Scientist: The target is a TfoX N-terminal domain-containing protein from Actinomycetes: MPRGTAGRDAPGMTYDRELADRVRAALSAEPGVTEKAMFGGLAFLVDGSLAVAASGKGGLMVRCDPARADELTAADGVARMVMRGKEMDGWLRVTDDVVDDEDALRRWVAVGRDVARQKDPLAPHRSHARGGPLRGGRSITSP

The starting design is a 64-residue minibinder: SRRELLKALRELRNLVEEYEKSGKDPKIRKKIGEKMFEILYRYSGINNRKEQDELILIYMAYAD

Structure prediction before any mutation:
Amino acid sequence: MPRGTAGRDAPGMTYDRELADRVRAALSAEPGVTEKAMFGGLAFLVDGSLAVAASGKGGLMVRCDPARADELTAADGVARMVMRGKEMDGWLRVTDDVVDDEDALRRWVAVGRDVARQKDPLAPHRSHARGGPLRGGRSITSP
Amino acid sequence: SRRELLKALRELRNLVEEYEKSGKDPKIRKKIGEKMFEILYRYSGINNRKEQDELILIYMAYAD
Repeated sequence: MPRGTAGRDAPGMTYDRELADRVRAALSAEPGVTEKAMFGGLAFLVDGSLAVAASGKGGLMVRCDPARADELTAADGVARMVMRGKEMDGWLRVTDDVVDDEDALRRWVAVGRDVARQKDPLAPHRSHARGGPLRGGRSITSP
Repeated sequence: SRRELLKALRELRNLVEEYEKSGKDPKIRKKIGEKMFEILYRYSGINNRKEQDELILIYMAYAD
């Protein structure tokens, strides 16, 4: 296989390549990251779980804890993802205007990454009182 | 019920396969969107990560 398919664009790809490159850079130090190209975007998976996606309609789709959605959507340019009038629990759309700022992009990417790494909220050997998956590390989503 | 949700997800997956085999027939793409709407409205509280991931990926690819 001397000419691998790595880096080859699939026919009919519609995602924002510049945003995808920036997300990839933001995740470059993270182990376990894979990508899945789709007609409607480029999805980034962390440890096999979908974390964020660069939408072909613009903006960044971000996995979130559903219990935090009200808090997170209080920021301008952040809304619950909607499919055909139905809100998708645990998913946000963050506008291009917000993620044009690289610090904001990195913070929102980290939100999705951290939730994607959560396997089981009741996992017994992961009881981090001060460093639980949804505590301290959430400061990257501060106003 | 859980069993009904899993059946609906399988039907959605079959529609995606049919869409790809048909040369991306827009009538099948519309059925994918309709099935996703059904799943979202009838089976609230989808808490399984793999099921959530599958819905989002299909939505982005075929129904967005």

Where do they meet?

Colleague: Binder helix 3 lays I56, L57 and M60 across a hydrophobic surface that includes target M38, L50, M61 and W91, while binder D53 pairs with target R63. Helix 2 lies against the target loop from M83 to M88. All structures and binding effects here come from computation, not measurement. Each variant is built on and compared with the reference, the best design so far.

Scientist: Is predicted binding stronger or weaker for the binder variant Y59V/A63L?

Colleague: Much weaker. Y59 rests against target M81 and M83 and hydrogen-bonds to the V82 backbone, while A63 only grazes target M83. The variant has no reliable pose. Valine may be too short to replace the ring, but either substitution could be responsible.

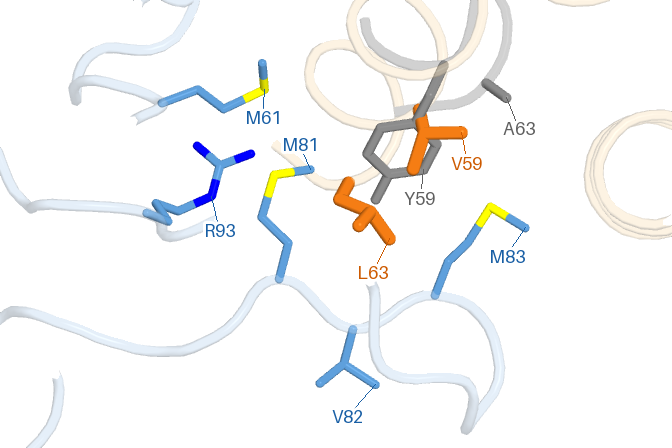
Y59V/A63L near target M81, V82 and M83, with old side chains gray, new ones orange and target residues blue. Here and below, any dashes link polar atoms that lie close in one sampled model; the text counts only contacts that most of the models share.

Scientist: Does N47Y/D64Y improve complementarity with the target?

Colleague: Yes, predicted binding improves, making this the reference. In the binder loop, N47 has no steady contact, whereas Y47 brushes target M88. At the C-terminus, Y64 gives up salt bridges to target K57 and R93 and lies against G40 and K57. Binder Q52 also shifts its hydrogen bond from target R63 to the D89 backbone. Neither tyrosine can be credited alone.

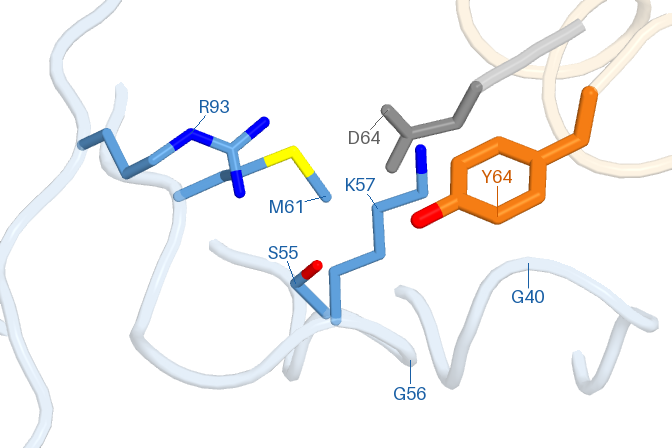
D64Y near target G40, K57 and R93.

Scientist: Tell me if S44E/Y64H compromises binding.

Colleague: No, modelled binding is about the same, and the reference stays. Loop position 44 turns its hydrogen bond with target K86 into a salt bridge, while H64 leaves target G40 and K57 and just reaches F39. A gain and a loss may cancel.

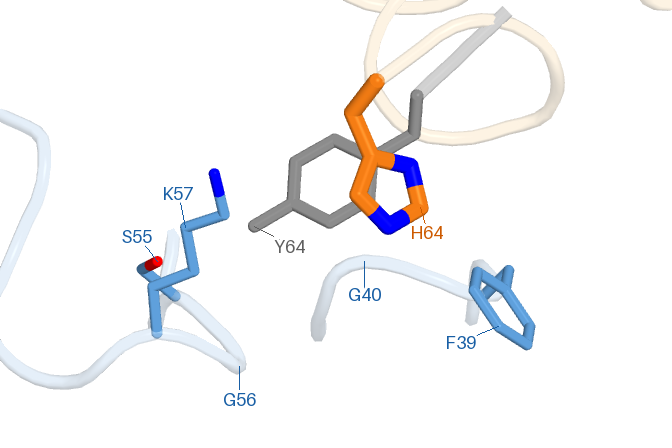
Y64H near target F39, G40 and K57.

Scientist: Pick the word for Y41D: stronger or weaker?

Colleague: Neither; the prediction is about equal, so Y41 stays. This helix 2 tyrosine has no steady contact in the reference, and aspartate adds a salt bridge to target K86. That pairing may only repay the cost of displacing water.

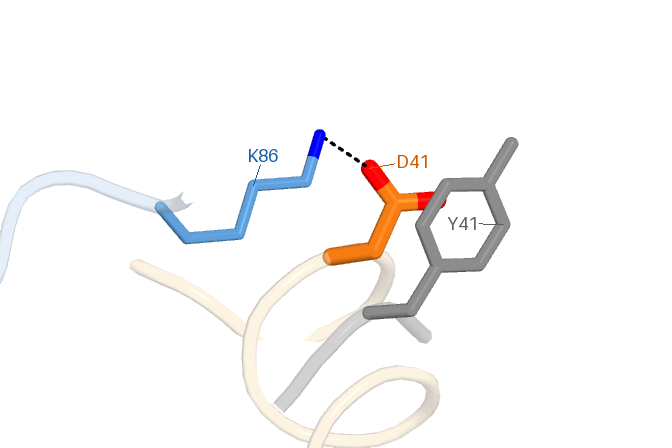
Y41D beside target K86.

Scientist: Does L57G/Y64F improve the fit?

Colleague: No, computed binding worsens sharply, with no dependable pose. Glycine removes the leucine lying against target M38 and L50 and tends to loosen helices. That seems a likelier cause than Y64 losing its hydroxyl, though the two aren't separated.

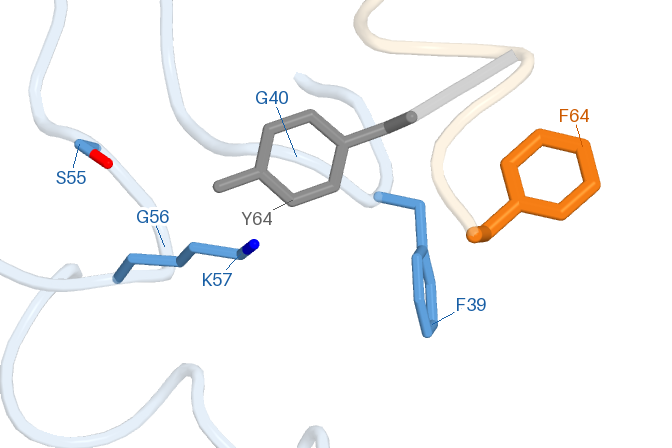
Y64F laid onto the reference pose, near target F39, G40 and K57.

Scientist: Does D53S compromise binding?

Colleague: Yes, severely, in the prediction. D53 hydrogen-bonds to the target L50 backbone and forms a salt bridge with target R63. Serine manages only a hydrogen bond to that arginine, suggesting the site needs the carboxylate's reach and charge.

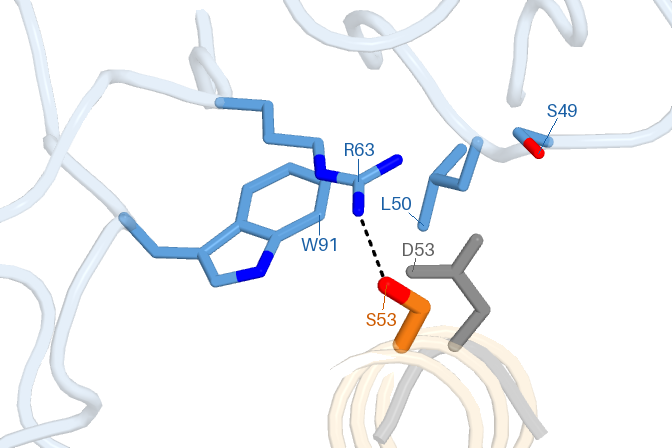
D53S near target L50 and R63.

Scientist: Is L40K/D53L stronger or weaker?

Colleague: Far weaker, as modelled, and it finds no convincing placement. Binder L40 normally sits against target M83 and M88, so lysine brings charge to a greasy patch, while leucine at 53 cannot pair with target R63. Both mismatches may contribute.

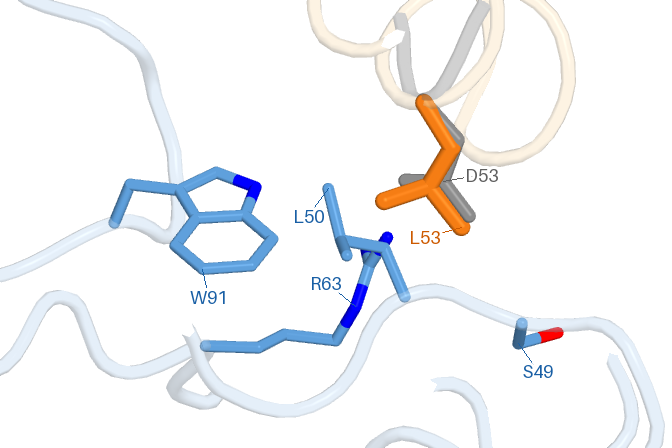
D53L laid onto the reference pose, near target L50 and R63.

Scientist: Does R49E/L57P improve complementarity?

Colleague: No, predicted binding is much worse and the pose is uncertain. Binder R49 hydrogen-bonds to the backbone of target V115, A116 and Q118, and glutamate cannot donate such bonds. Proline replaces the leucine touching target M38 and L50 and probably distorts helix 3. Either could suffice.

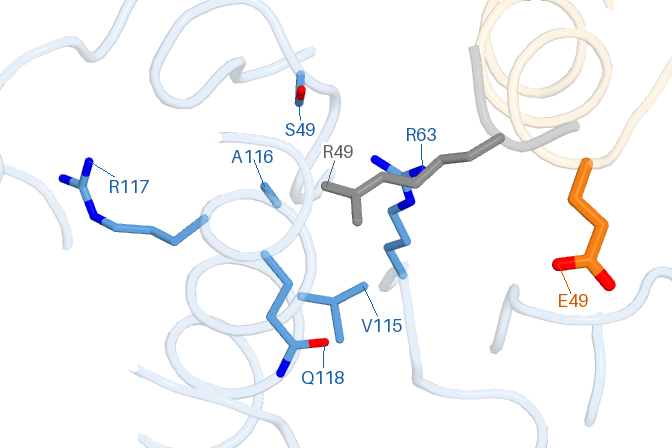
R49E near target R63, V115, A116 and Q118.

Scientist: Tell me if A63F/Y64D compromises binding.

Colleague: It doesn't; it strengthens predicted binding and becomes the reference, with Y47 retained. The restored D64 leaves target G40, regains salt bridges to K57 and R93, and hydrogen-bonds to target S55. F63, like alanine, only skims target R84, though the binder's G33 backbone gains a hydrogen bond to that arginine. Since one improved variant removes D64 and another restores it, the salt bridges cannot simply take the credit.

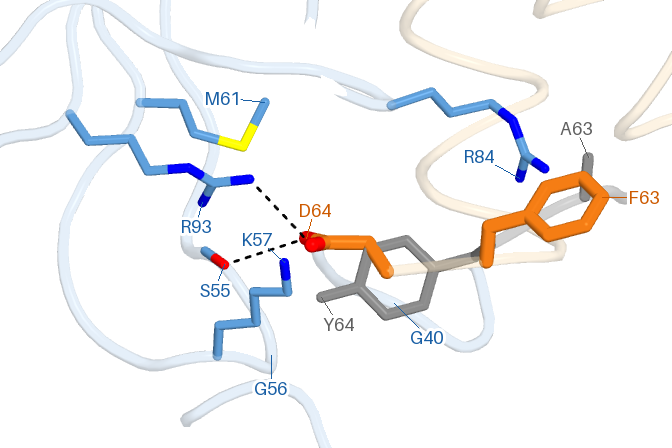
A63F/Y64D near target S55, K57, R84 and R93.

Scientist: Which word suits M60F, stronger or weaker?

Colleague: Weaker, by a wide computed margin. M60 nestles among target M38, G41, A53 and M61, its backbone hydrogen-bonded to that of target G40. Phenylalanine loses that bond and lies instead against target S55, M61, M81 and R93. The rigid ring apparently cannot fit where flexible methionine does.

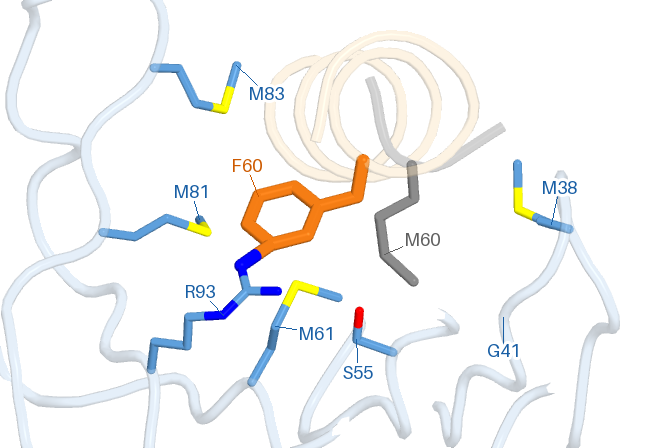
M60F among target M38, G41, S55, M61, M81 and R93.

Scientist: Does Y59F improve the interface?

Colleague: No, expected binding is essentially unchanged, so Y59 stays. The ring moves from target M83 and R84 to M81, M83 and M88. The hydroxyl seems dispensable while an aromatic ring covers this methionine-rich loop.

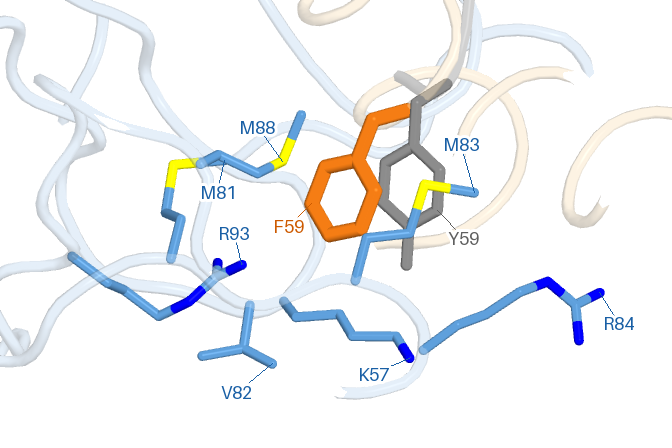
Y59F near target M81, M83, R84 and M88.

Scientist: Is binding compromised by M36R?

Colleague: Yes, the predicted loss is large. On helix 2, M36 lightly touches target M83 and R84. Arginine settles against target M83, but binder L40 loses its contact there. Repulsion from target R84 is plausible, though the contacts don't fully explain the drop.

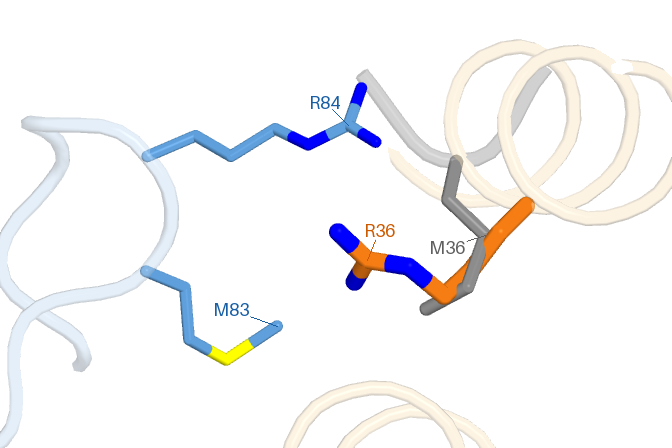
M36R beside target M83 and R84.

Scientist: Stronger or weaker for Y59F/D64F?

Colleague: Much weaker in the model. F59 still covers target M83, but F64 loses the bonds to target S55, K57 and R93 and scarcely reaches G40 and K57. Because Y59F alone is neutral, D64F is the likely cause in this background.

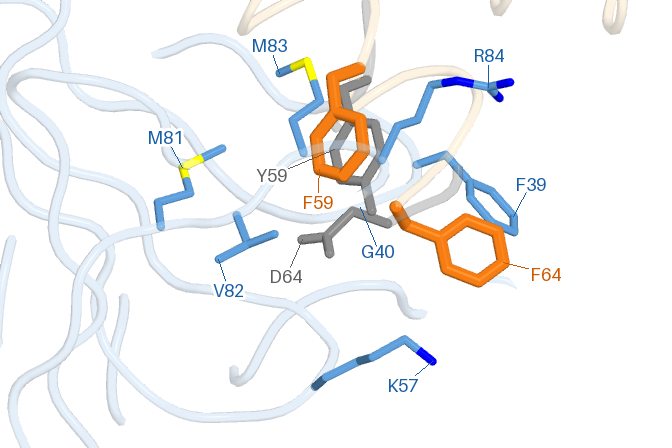
Y59F/D64F near target G40, K57, M81 and M83.

Scientist: Does R49L improve complementarity?

Colleague: No, computed binding worsens greatly. Leucine removes a positive charge close to target R63 and touches R63 and P121, but forfeits the hydrogen bonds to the target backbone at V115, A116 and Q118. Those bonds appear to outweigh the repulsion.

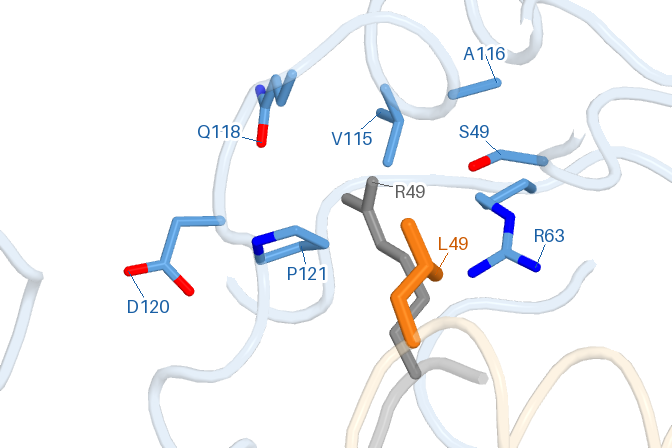
R49L near target R63, V115, A116, Q118 and P121.

Scientist: Tell me if F37D compromises binding.

Colleague: It doesn't; predicted binding strengthens, and this becomes the reference. On helix 2, F37 makes only glancing contact with target R84, whereas aspartate forms a salt bridge with it. Binder M36 also settles against that arginine. Matching its charge probably helps seat the helix on the loop.

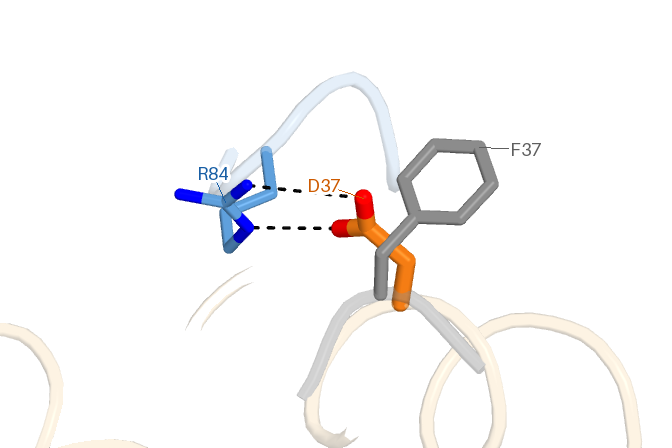
F37D beside target R84.

Scientist: Is D53W stronger or weaker?

Colleague: Far weaker, as predicted. Tryptophan spreads over target K36, M38, A43, L45 and L50, but loses the R63 salt bridge and the L50 backbone bond. Extra hydrophobic contact seems unable to replace those polar anchors.

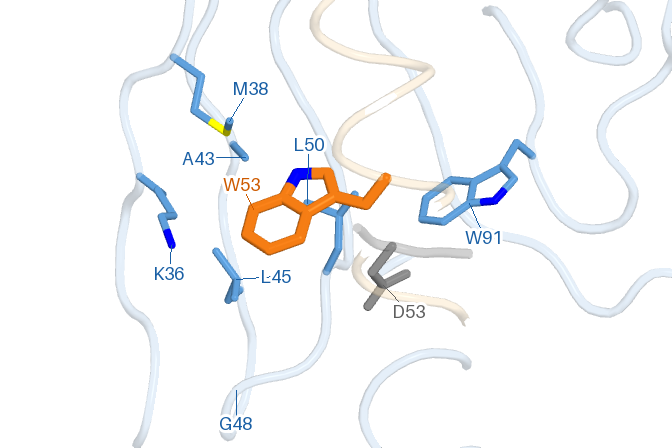
D53W among target K36, M38, A43, L45 and L50.

Scientist: Which design ranks highest overall?

Colleague: The one carrying F37D/N47Y/A63F, predicted to bind far better than the start, with a confidently modelled interface: SRRELLKALRELRNLVEEYEKSGKDPKIRKKIGEKMDEILYRYSGIYNRKEQDELILIYMAYFD

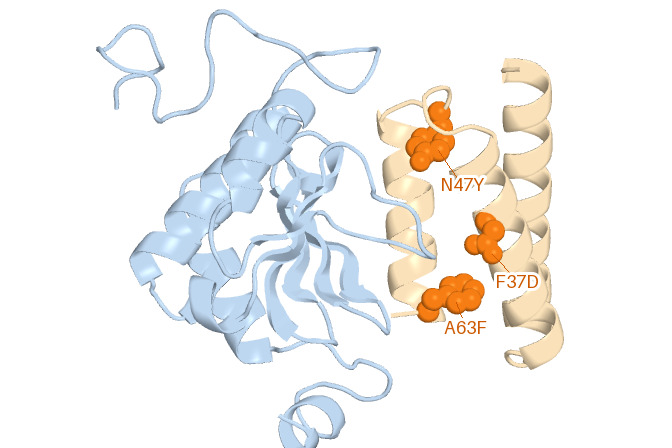
The final complex, with the target pale blue, the binder pale orange and side chains that differ from the start as orange spheres.

Scientist: What does this target want from a binder?

Colleague: The predictions favor two polar anchors on helix 3: R49 for the target backbone at V115, A116 and Q118, and D53 for target R63 and the L50 backbone. Beside them, binder I56, L57 and a flexible M60 cover the hydrophobic surface, with tyrosine or phenylalanine at 59. On helix 2, they favor an acid at 37 facing target R84, flanked by nonpolar M36 and L40. Acids facing target K86 bring no clear gain. Position 64 depends on context: aspartate appears preferable to phenylalanine, yet it isn't among the final design's contacts.

They disfavor serine or tryptophan at 53, leucine at 49, phenylalanine at 60 and arginine at 36. Glycine or proline at 57, lysine at 40 and valine at 59 also look risky, though each appears only alongside another substitution.